# Shaping a nanobody against a YdcH family protein

The target is a YdcH family protein from an uncultured Celeribacter species, with this sequence: MSNTPHQLIADFPEFADAIAARKLDDARFSSVLNDYNLVNEQVHLAESDMQPMEDLALNALRKTRMSLKDELYRMLTEPA

The starting nanobody: QVQLQESGGGLVEAGGSLRLSCLGSGLTIGAYFMGWFRQAPGKEREFVASILRNGVYPNYADSVKGRFTISRDNAKNTVYLQMSSLKPEDTAVYYCAGLDRLGRFVWGQGTQVTVSS

A model of the two together, with the target as the first chain:
């Protein structure tokens, strides 16, 4: 369990079962979730000063994280 | 040693099109996050577009949305910026940038784009 904030399950606890199921049986969902987790980790490392990053670069990653989260939410609220 | 190399800049008339390329090497091969930024004379560097390694989730600055398209060819380790409907306001040095395999954000050298009226 990572202490990284903004984990998808923490933001969407009502979809915990759906997230777990789609990771196993929906390759597109799994790929987007993997991208989200990678970007989120990079943002966390920069925000915690563990791997400092320029403001312009960090803001670009934050925009990317938001776009990925929006896509995941859409997938979770639409029929498979 | 240059890890990101831009090319394709030049002089183009307003309304025209231009395609920039960014070749990655070294630790930027397979870079997870790639983007284009630009800096006009006397202004701060600003975000233009970004794309992930899998090529499915591009983001754009509002000022270029609908006119510019970012894409990448992972086999060539190259990221492209297709610019259309160019305006004099698009005149800038365009920088490729990305997140290398060690998680460091790296910049290319820049390529000049000049849009004449």
């Amino acid at each position: 369990m990572s202490n990284t904030p903004h984990q998808l399950i923490a933001d969407f606890p009502e979809f915990a079962d759906a997230i777990a199921a789609r990771k196993l049986d929906d390759a597109r969902f799994s790929s987007v979730l993997n991208d989200y987790n990678l970007v989120n980790e990079q943002v966390h490392l920069a925000e915690s000063d563990m791997q400092p990053m320029e403001d312009l670069a960090l803001n670009a990653l934050r925009k990317t994280r938001m776009s990925l989260k929006d896509e995941l939410y859409r997938m979770l609220t639409e029929p498979a | 040693q240059v890890q990101l190399q831009e090319s394709g800049g030049g002089l183009v008339e307003a309304g025209g099109s231009l395609r920039l390329s960014c070749l990655g090497s070294g630790l930027t091969i397979g870079a997870y996050f790639m983007g284009w930024f630009r800096q006009a004379p006397g202004k701060e560097r600003e975000f233009v577009a970004s794309i992930l390694r899998n090529g499915v989730y591009p983001n754009y600055a509002d000022s270029v949305k609908g006119r510019f398209t970012i894409s990448r060819d992972n086999a060539k380790n190259t990221v492209y910026l297709q610019m259309s409907s160019l305006k004099p306001e698009d005149t800038a040095v365009y920088y490729c940038a990305g997140l290398d395999r060690l998680g460091r954000f790296v910049w290319g050298q820049g390529t000049q784009v000049t849009v004449s009226s």

Residues are numbered sequentially along each chain, not by an antibody scheme. All structures and binding effects here come from computation rather than measurement.

The site is mostly helical. The nanobody's CDR1 loop lies against target Asp35, Leu38, Val39, Ala60 and Leu61, while CDR2 reaches target Val32, Thr64, Ser67 and Leu68. CDR3 meets target Gln42, Gln51 and Ala57, and the framework covers target Glu54 and Leu56. Each design makes substitutions in the running best, initially the starting nanobody, and is compared with it.

## CDR1 and CDR2 against the helices

What happens with Phe33→Ala in CDR1 and Leu52→Ile in CDR2?

Result: The design is a far poorer predicted binder and is discarded. Phe33 had packed against target Ala60 and Leu61, and Leu52 against target Asp35, Thr64 and Leu68. No reliable bound arrangement emerges, so losing the aromatic ring is only a plausible cause.

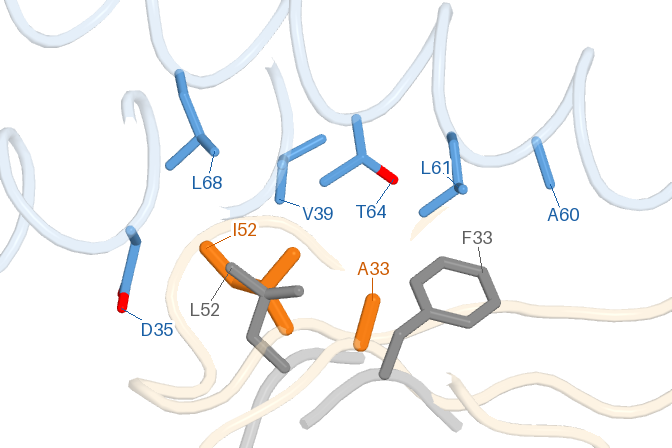
Phe33→Ala and Leu52→Ile near target Asp35, Ala60, Leu61 and Leu68, with old side chains gray, new ones orange and target residues blue. Dashes in these pictures mark polar contacts in a single prediction; a bond that most other predictions lack is treated as absent in the text.

How do Phe33→Trp and Tyr57→Trp fare?

Result: Predicted binding is stronger, and this becomes the running best. Trp33 keeps the old contacts and adds packing and a hydrogen bond with target Thr64. Trp57 adds the same with target Ser67. Indole offers both a broad face and an NH donor, and either tryptophan could be responsible.

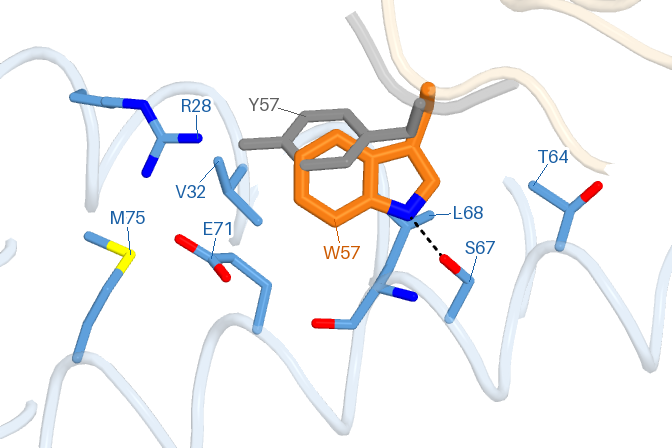
Tyr57→Trp beside target Val32, Ser67, Leu68 and Glu71.

What about Trp57→Tyr with Asn59→Trp, both in CDR2?

Result: The pair is expected to hurt and is dropped. Tyr57 gives up the hydrogen bond to target Ser67. Trp59 packs on that serine instead of target Lys63, which framework Phe47 also leaves. The new ring apparently fails to compensate.

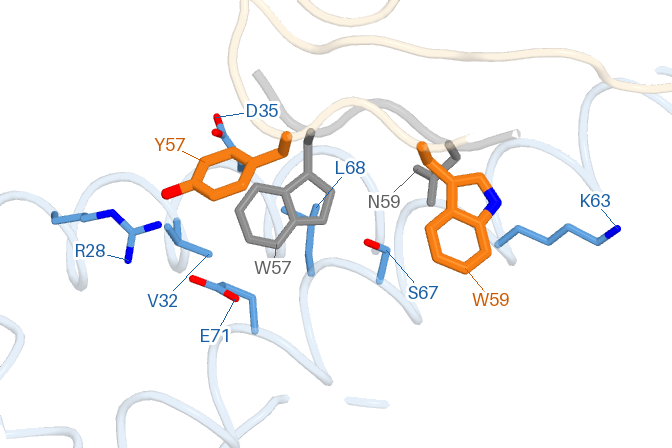
Trp57→Tyr and Asn59→Trp near target Val32, Lys63, Ser67 and Leu68.

## CDR3 and the target's loop

What follows from Leu99→Val and Phe105→Val in CDR3?

Result: The substitutions are predicted to be neutral, so the running best stands. Val99 keeps target Leu61 but loses Gln42, while Val105 adds target Met53 to Ala57. Backbone hydrogen bonds to target Gln51 vanish, suggesting they are dispensable or offset by the new packing.

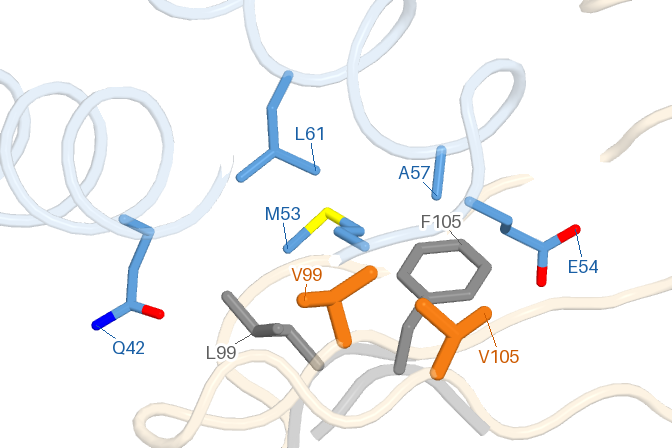
Leu99→Val and Phe105→Val among target Gln42, Met53, Ala57 and Leu61.

How does CDR3 take Leu102→Val, Gly103→Asp and Phe105→Tyr?

Result: Predicted binding is weaker, and none is kept. Val102 loses the backbone hydrogen bond to target Gln51, Asp103 hydrogen-bonds to target Gln42 and Gln51, and Tyr105 stays on target Ala57. Stripping water from a carboxylate may cost more than its bonds repay.

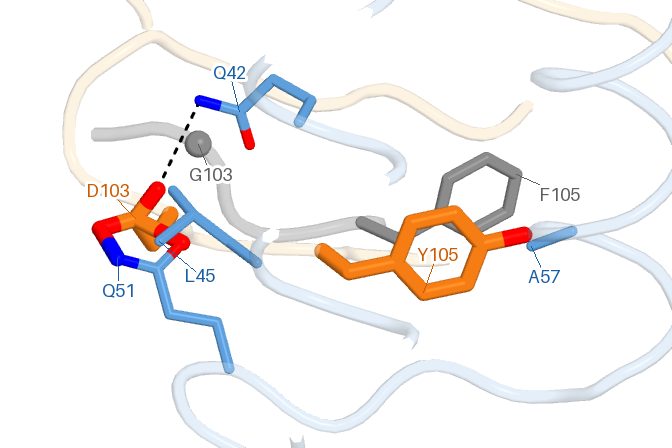
Gly103→Asp and Phe105→Tyr near target Gln42, Gln51 and Ala57.

And Leu52→Phe and Asn54→Tyr in CDR2, with Phe105→Pro?

Result: This is a poorer predicted binder and is set aside. Phe52 trades target Leu68 for Val39, and Tyr54 finds no lasting partner where asparagine grazed target Asp35. Pro105 touches target Glu54 and Ala57, but Gly103 loses its bond to target Gln51, perhaps because proline constrains the loop.

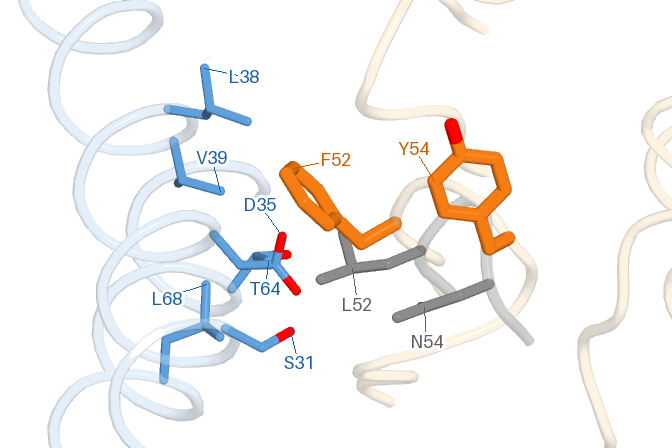
Leu52→Phe and Asn54→Tyr around target Asp35, Val39, Thr64 and Leu68.

## CDR2 and its neighbours

What do Leu52→Met, Gly55→Ser and Trp57→Val do together?

Result: They are predicted to boost binding and form the new running best. Where glycine had no stable contact, Ser55 packs on target Ser31 and Val32. Its backbone hydrogen-bonds to target Arg28, Ser31 and Asp35, and its hydroxyl to Asp35. Flexible Met52 swaps target Thr64 for Val39 while keeping Leu68. Val57 retains target Val32 and Leu68 but releases Ser67 and Glu71. The serine's network is a likely contributor, though it is not isolated.

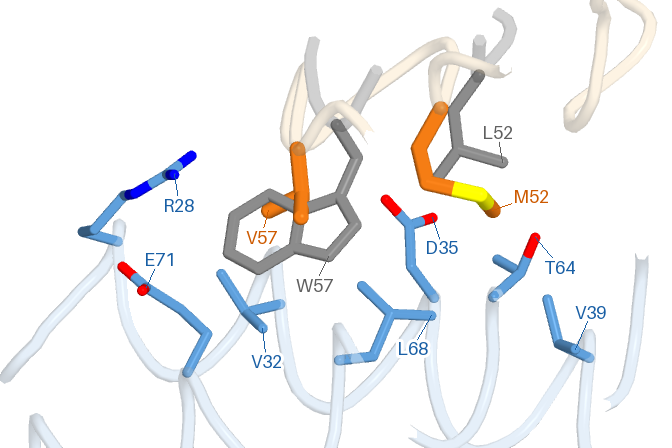
Leu52→Met and Trp57→Val against target Val32, Asp35, Val39 and Leu68.

What is the effect of Tyr32→Leu in CDR1 with Ser50→Asp in CDR2?

Result: The combination is predicted to be deleterious and is dropped. Leu32 still packs on target Leu38 and Val39, and Asp50 still hydrogen-bonds to target Thr64. A few contacts slip elsewhere, including Ser55 with target Ser31. An unpaired charge at position 50 may be costly, but the contacts leave the cause unclear.

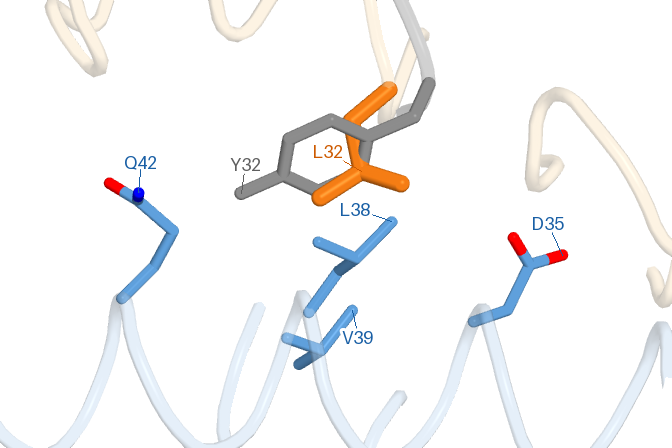
Tyr32→Leu beside target Asp35, Leu38, Val39 and Gln42.

Do Asn54→Ser, Val56→Gly and Leu102→Ser matter?

Result: Predicted binding is essentially unchanged, as is the running best. Ser54 gains a hydrogen bond to target Ser31, Gly56 loses a glancing touch on target Arg28, and Ser102 keeps the backbone bond to target Gln51. Gly103 loses its bonds to target Gln42 and Gln51, so gains and losses may cancel.

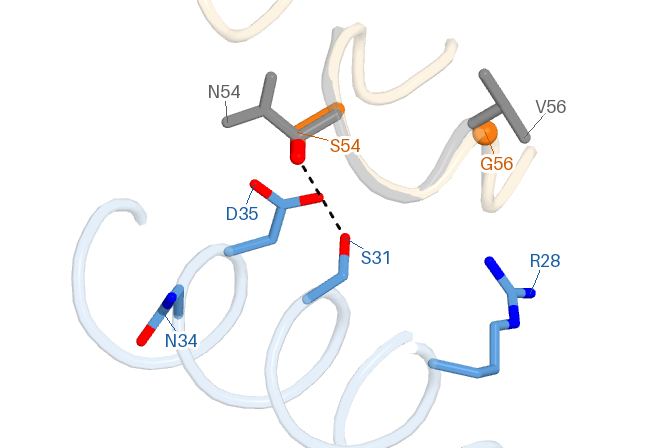
Asn54→Ser and Val56→Gly near target Arg28, Ser31, Asn34 and Asp35.

How about Ser50→Asn, Ser55→Phe and Phe105→Leu?

Result: The set is predicted to diminish binding sharply and is discarded. Asn50 preserves the bond to target Thr64, and Leu105 packs on target Met53 and Ala57. Phe55 lies against target Val32, Leu68 and Glu71, forfeiting all the serine's hydrogen bonds, which seems the likeliest cost.

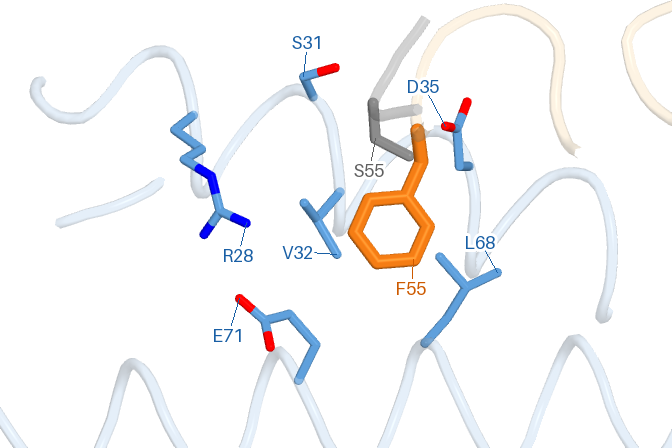
Ser55→Phe among target Ser31, Val32, Asp35, Leu68 and Glu71.

## The CDR1 loop

What comes of Thr28→Ala and Ala31→Val?

Result: They are predicted to be neutral and are not adopted. Neither nanobody position holds a contact with the target before or after, which probably explains the indifference.

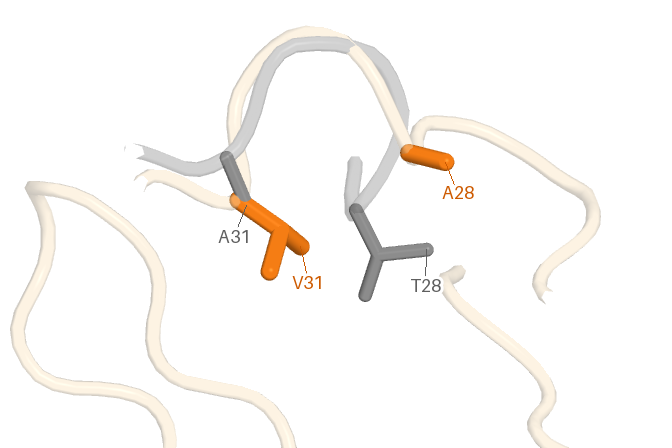
Thr28→Ala and Ala31→Val, with no target residue near enough to draw.

What if Trp33→His is paired with Asn54→Tyr?

Result: Predicted binding is much weaker, and the pair is dropped. The complex cannot be modelled reliably. Histidine is smaller and more polar than the tryptophan that covered target Ala60, Leu61 and Thr64. Since Ala33 also accompanied an uncertain complex, this position probably needs a large aromatic ring, though Tyr54 may contribute.

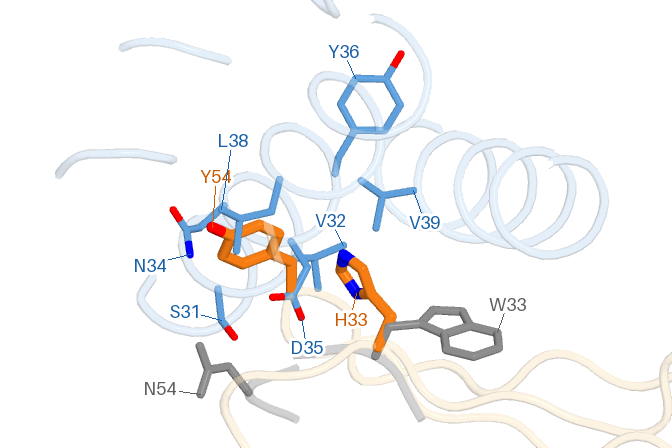
Trp33→His and Asn54→Tyr, laid onto the earlier design's pose, near target Ser31, Asp35 and Val39.

## CDR2 and CDR3 together

How do Ser50→Tyr, Asn59→Thr and Leu99→Tyr perform?

Result: They are expected to hurt badly, and none is retained. Tyr50 merely brushes target Thr64, losing the hydrogen bond. Thr59 keeps the bond to target Ser67 and adds packing on Lys63 and Thr64. Tyr99 exchanges target Gln42 for Met53 beside Leu61, bringing a hydroxyl into greasy surroundings. Either tyrosine could be at fault.

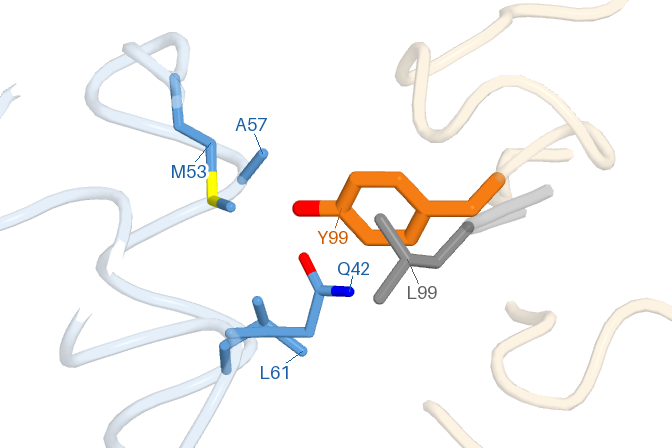
Leu99→Tyr among target Gln42, Met53, Ala57 and Leu61.

What do Val56→Gly and Phe105→Met bring?

Result: The design is a better predicted binder and becomes the running best. Gly56 makes no lasting contact, and Met105 packs on target Ala57 as phenylalanine did. The gains lie elsewhere: Tyr32 reaches target Gln42, Leu99 target Met53, and Arg101 target Leu38, although Gly103 loses its hydrogen bonds. Methionine's flexibility may let CDR3 resettle, but its effect cannot be separated from the glycine's.

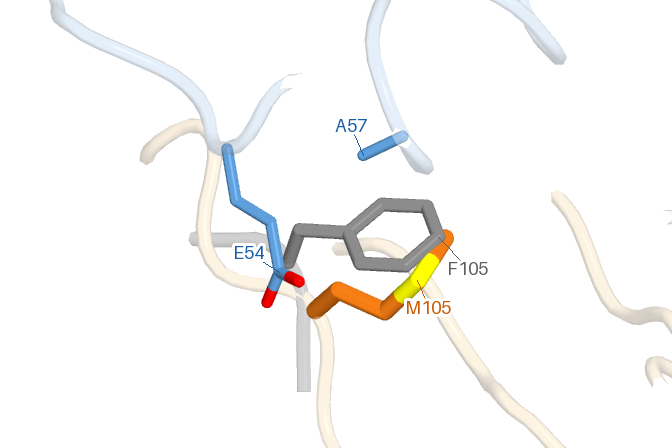
Phe105→Met beside target Glu54 and Ala57.

What happens with Ser55→Ile and Gly103→Thr?

Result: Predicted binding is far weaker, so both are dropped. Ile55 loses the hydrogen bonds to target Asp35 and only skims the helix, probably being too bulky to sit close. Thr103 packs on target Gln51 and Met53, but Leu99 leaves that methionine and Arg101 loses its backbone bond to target Gln42.

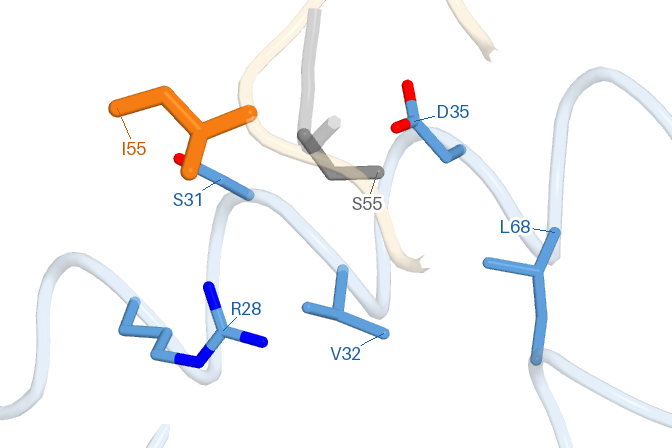
Ser55→Ile near target Arg28, Ser31, Val32 and Asp35.

And Asn54→Leu with Leu99→Tyr?

Result: This is a much poorer predicted binder and is set aside. Leu54 firms up a light contact with target Ser31. Tyr99 trades target Ala57 for Gln42, while Tyr32 and Arg101 lose their hold on that glutamine. The tyrosine may be crowding its neighbours.

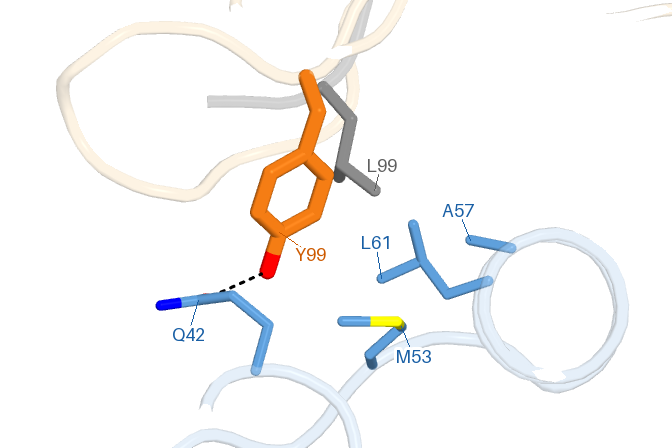
Leu99→Tyr between target Gln42, Met53, Ala57 and Leu61.

How do Ser55→Ala, Leu99→Tyr and Leu102→Arg compare?

Result: They are predicted to be strongly deleterious, and the running best stands. Ala55 keeps the packing and backbone bonding but lacks a hydroxyl for target Asp35. Tyr99 again loses target Ala57, and Arg102 finds no partner where leucine grazed target Gln51. Both the missing hydroxyl and the tyrosine are suspects.

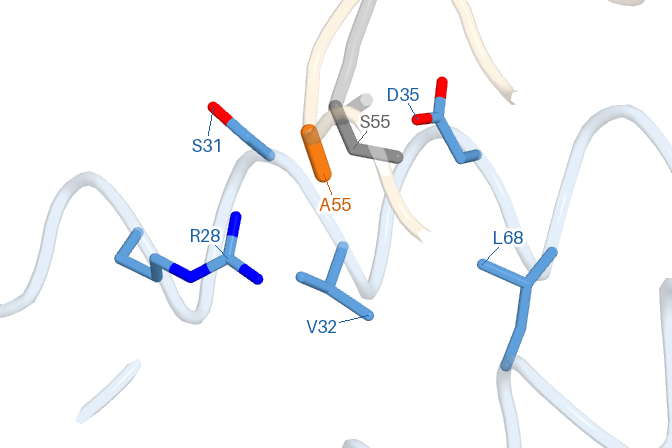
Ser55→Ala beside target Arg28, Ser31, Val32 and Asp35.

What about Asn59→Thr with Leu99→Phe?

Result: The pair is predicted to be neutral and is not carried forward. Thr59 keeps the bond to target Ser67 and adds target Thr64. Phe99 preserves leucine's packing on target Met53, Ala57 and Leu61, although Tyr32 and Arg101 lose contacts. That a ring is tolerated hints that tyrosine's hydroxyl is the difficulty here.

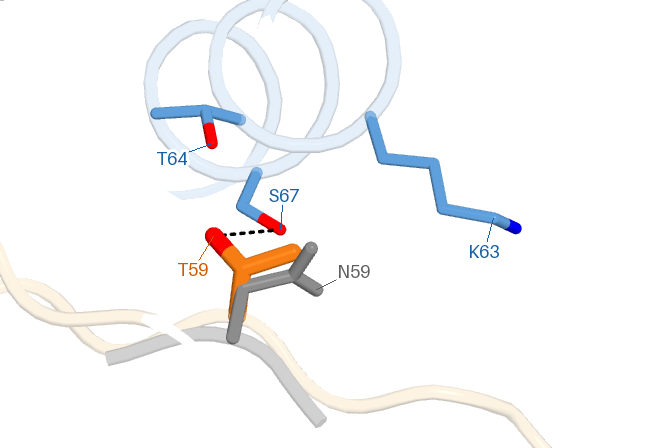
Asn59→Thr against target Lys63, Thr64 and Ser67.

## The whole interface

The best design carries Phe33→Trp, Leu52→Met, Gly55→Ser, Val56→Gly, Tyr57→Val and Phe105→Met. It is a far better predicted binder than the start, with a confidently modelled interface.

Its sequence: QVQLQESGGGLVEAGGSLRLSCLGSGLTIGAYWMGWFRQAPGKEREFVASIMRNSGVPNYADSVKGRFTISRDNAKNTVYLQMSSLKPEDTAVYYCAGLDRLGRMVWGQGTQVTVSS

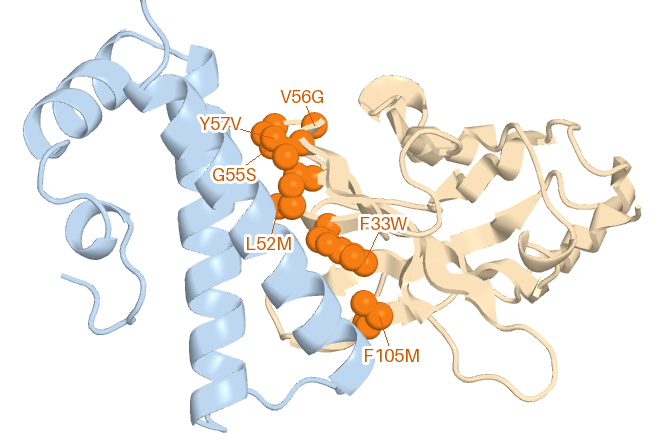
The final complex, with the target pale blue, the nanobody pale orange and side chains that differ from the start as orange spheres.

Because substitutions came in groups, preferences at single positions are inferences. The predictions favor a large aromatic at nanobody position 33, with tryptophan covering target Ala60 and Leu61 and hydrogen-bonding to Thr64. They favor serine at 55, small enough to approach the helix and able to bond to target Asp35.

Around these, they favor nonpolar packing: Met52 and Val57 on target Leu68, Leu99 among target Met53, Ala57 and Leu61, and Met105 on target Ala57. Tyr32 covers target Leu38, asparagine or threonine at 59 supplies the bond to target Ser67, and framework Phe37, Arg45 and Trp107 rest on target Leu56.

The predictions argue against small or polar replacements at 33, giving up the hydroxyl at 55, and tyrosine at 99. More tentatively, they disfavor replacing Ser50 or Gly103, or putting a bulky side chain at 54.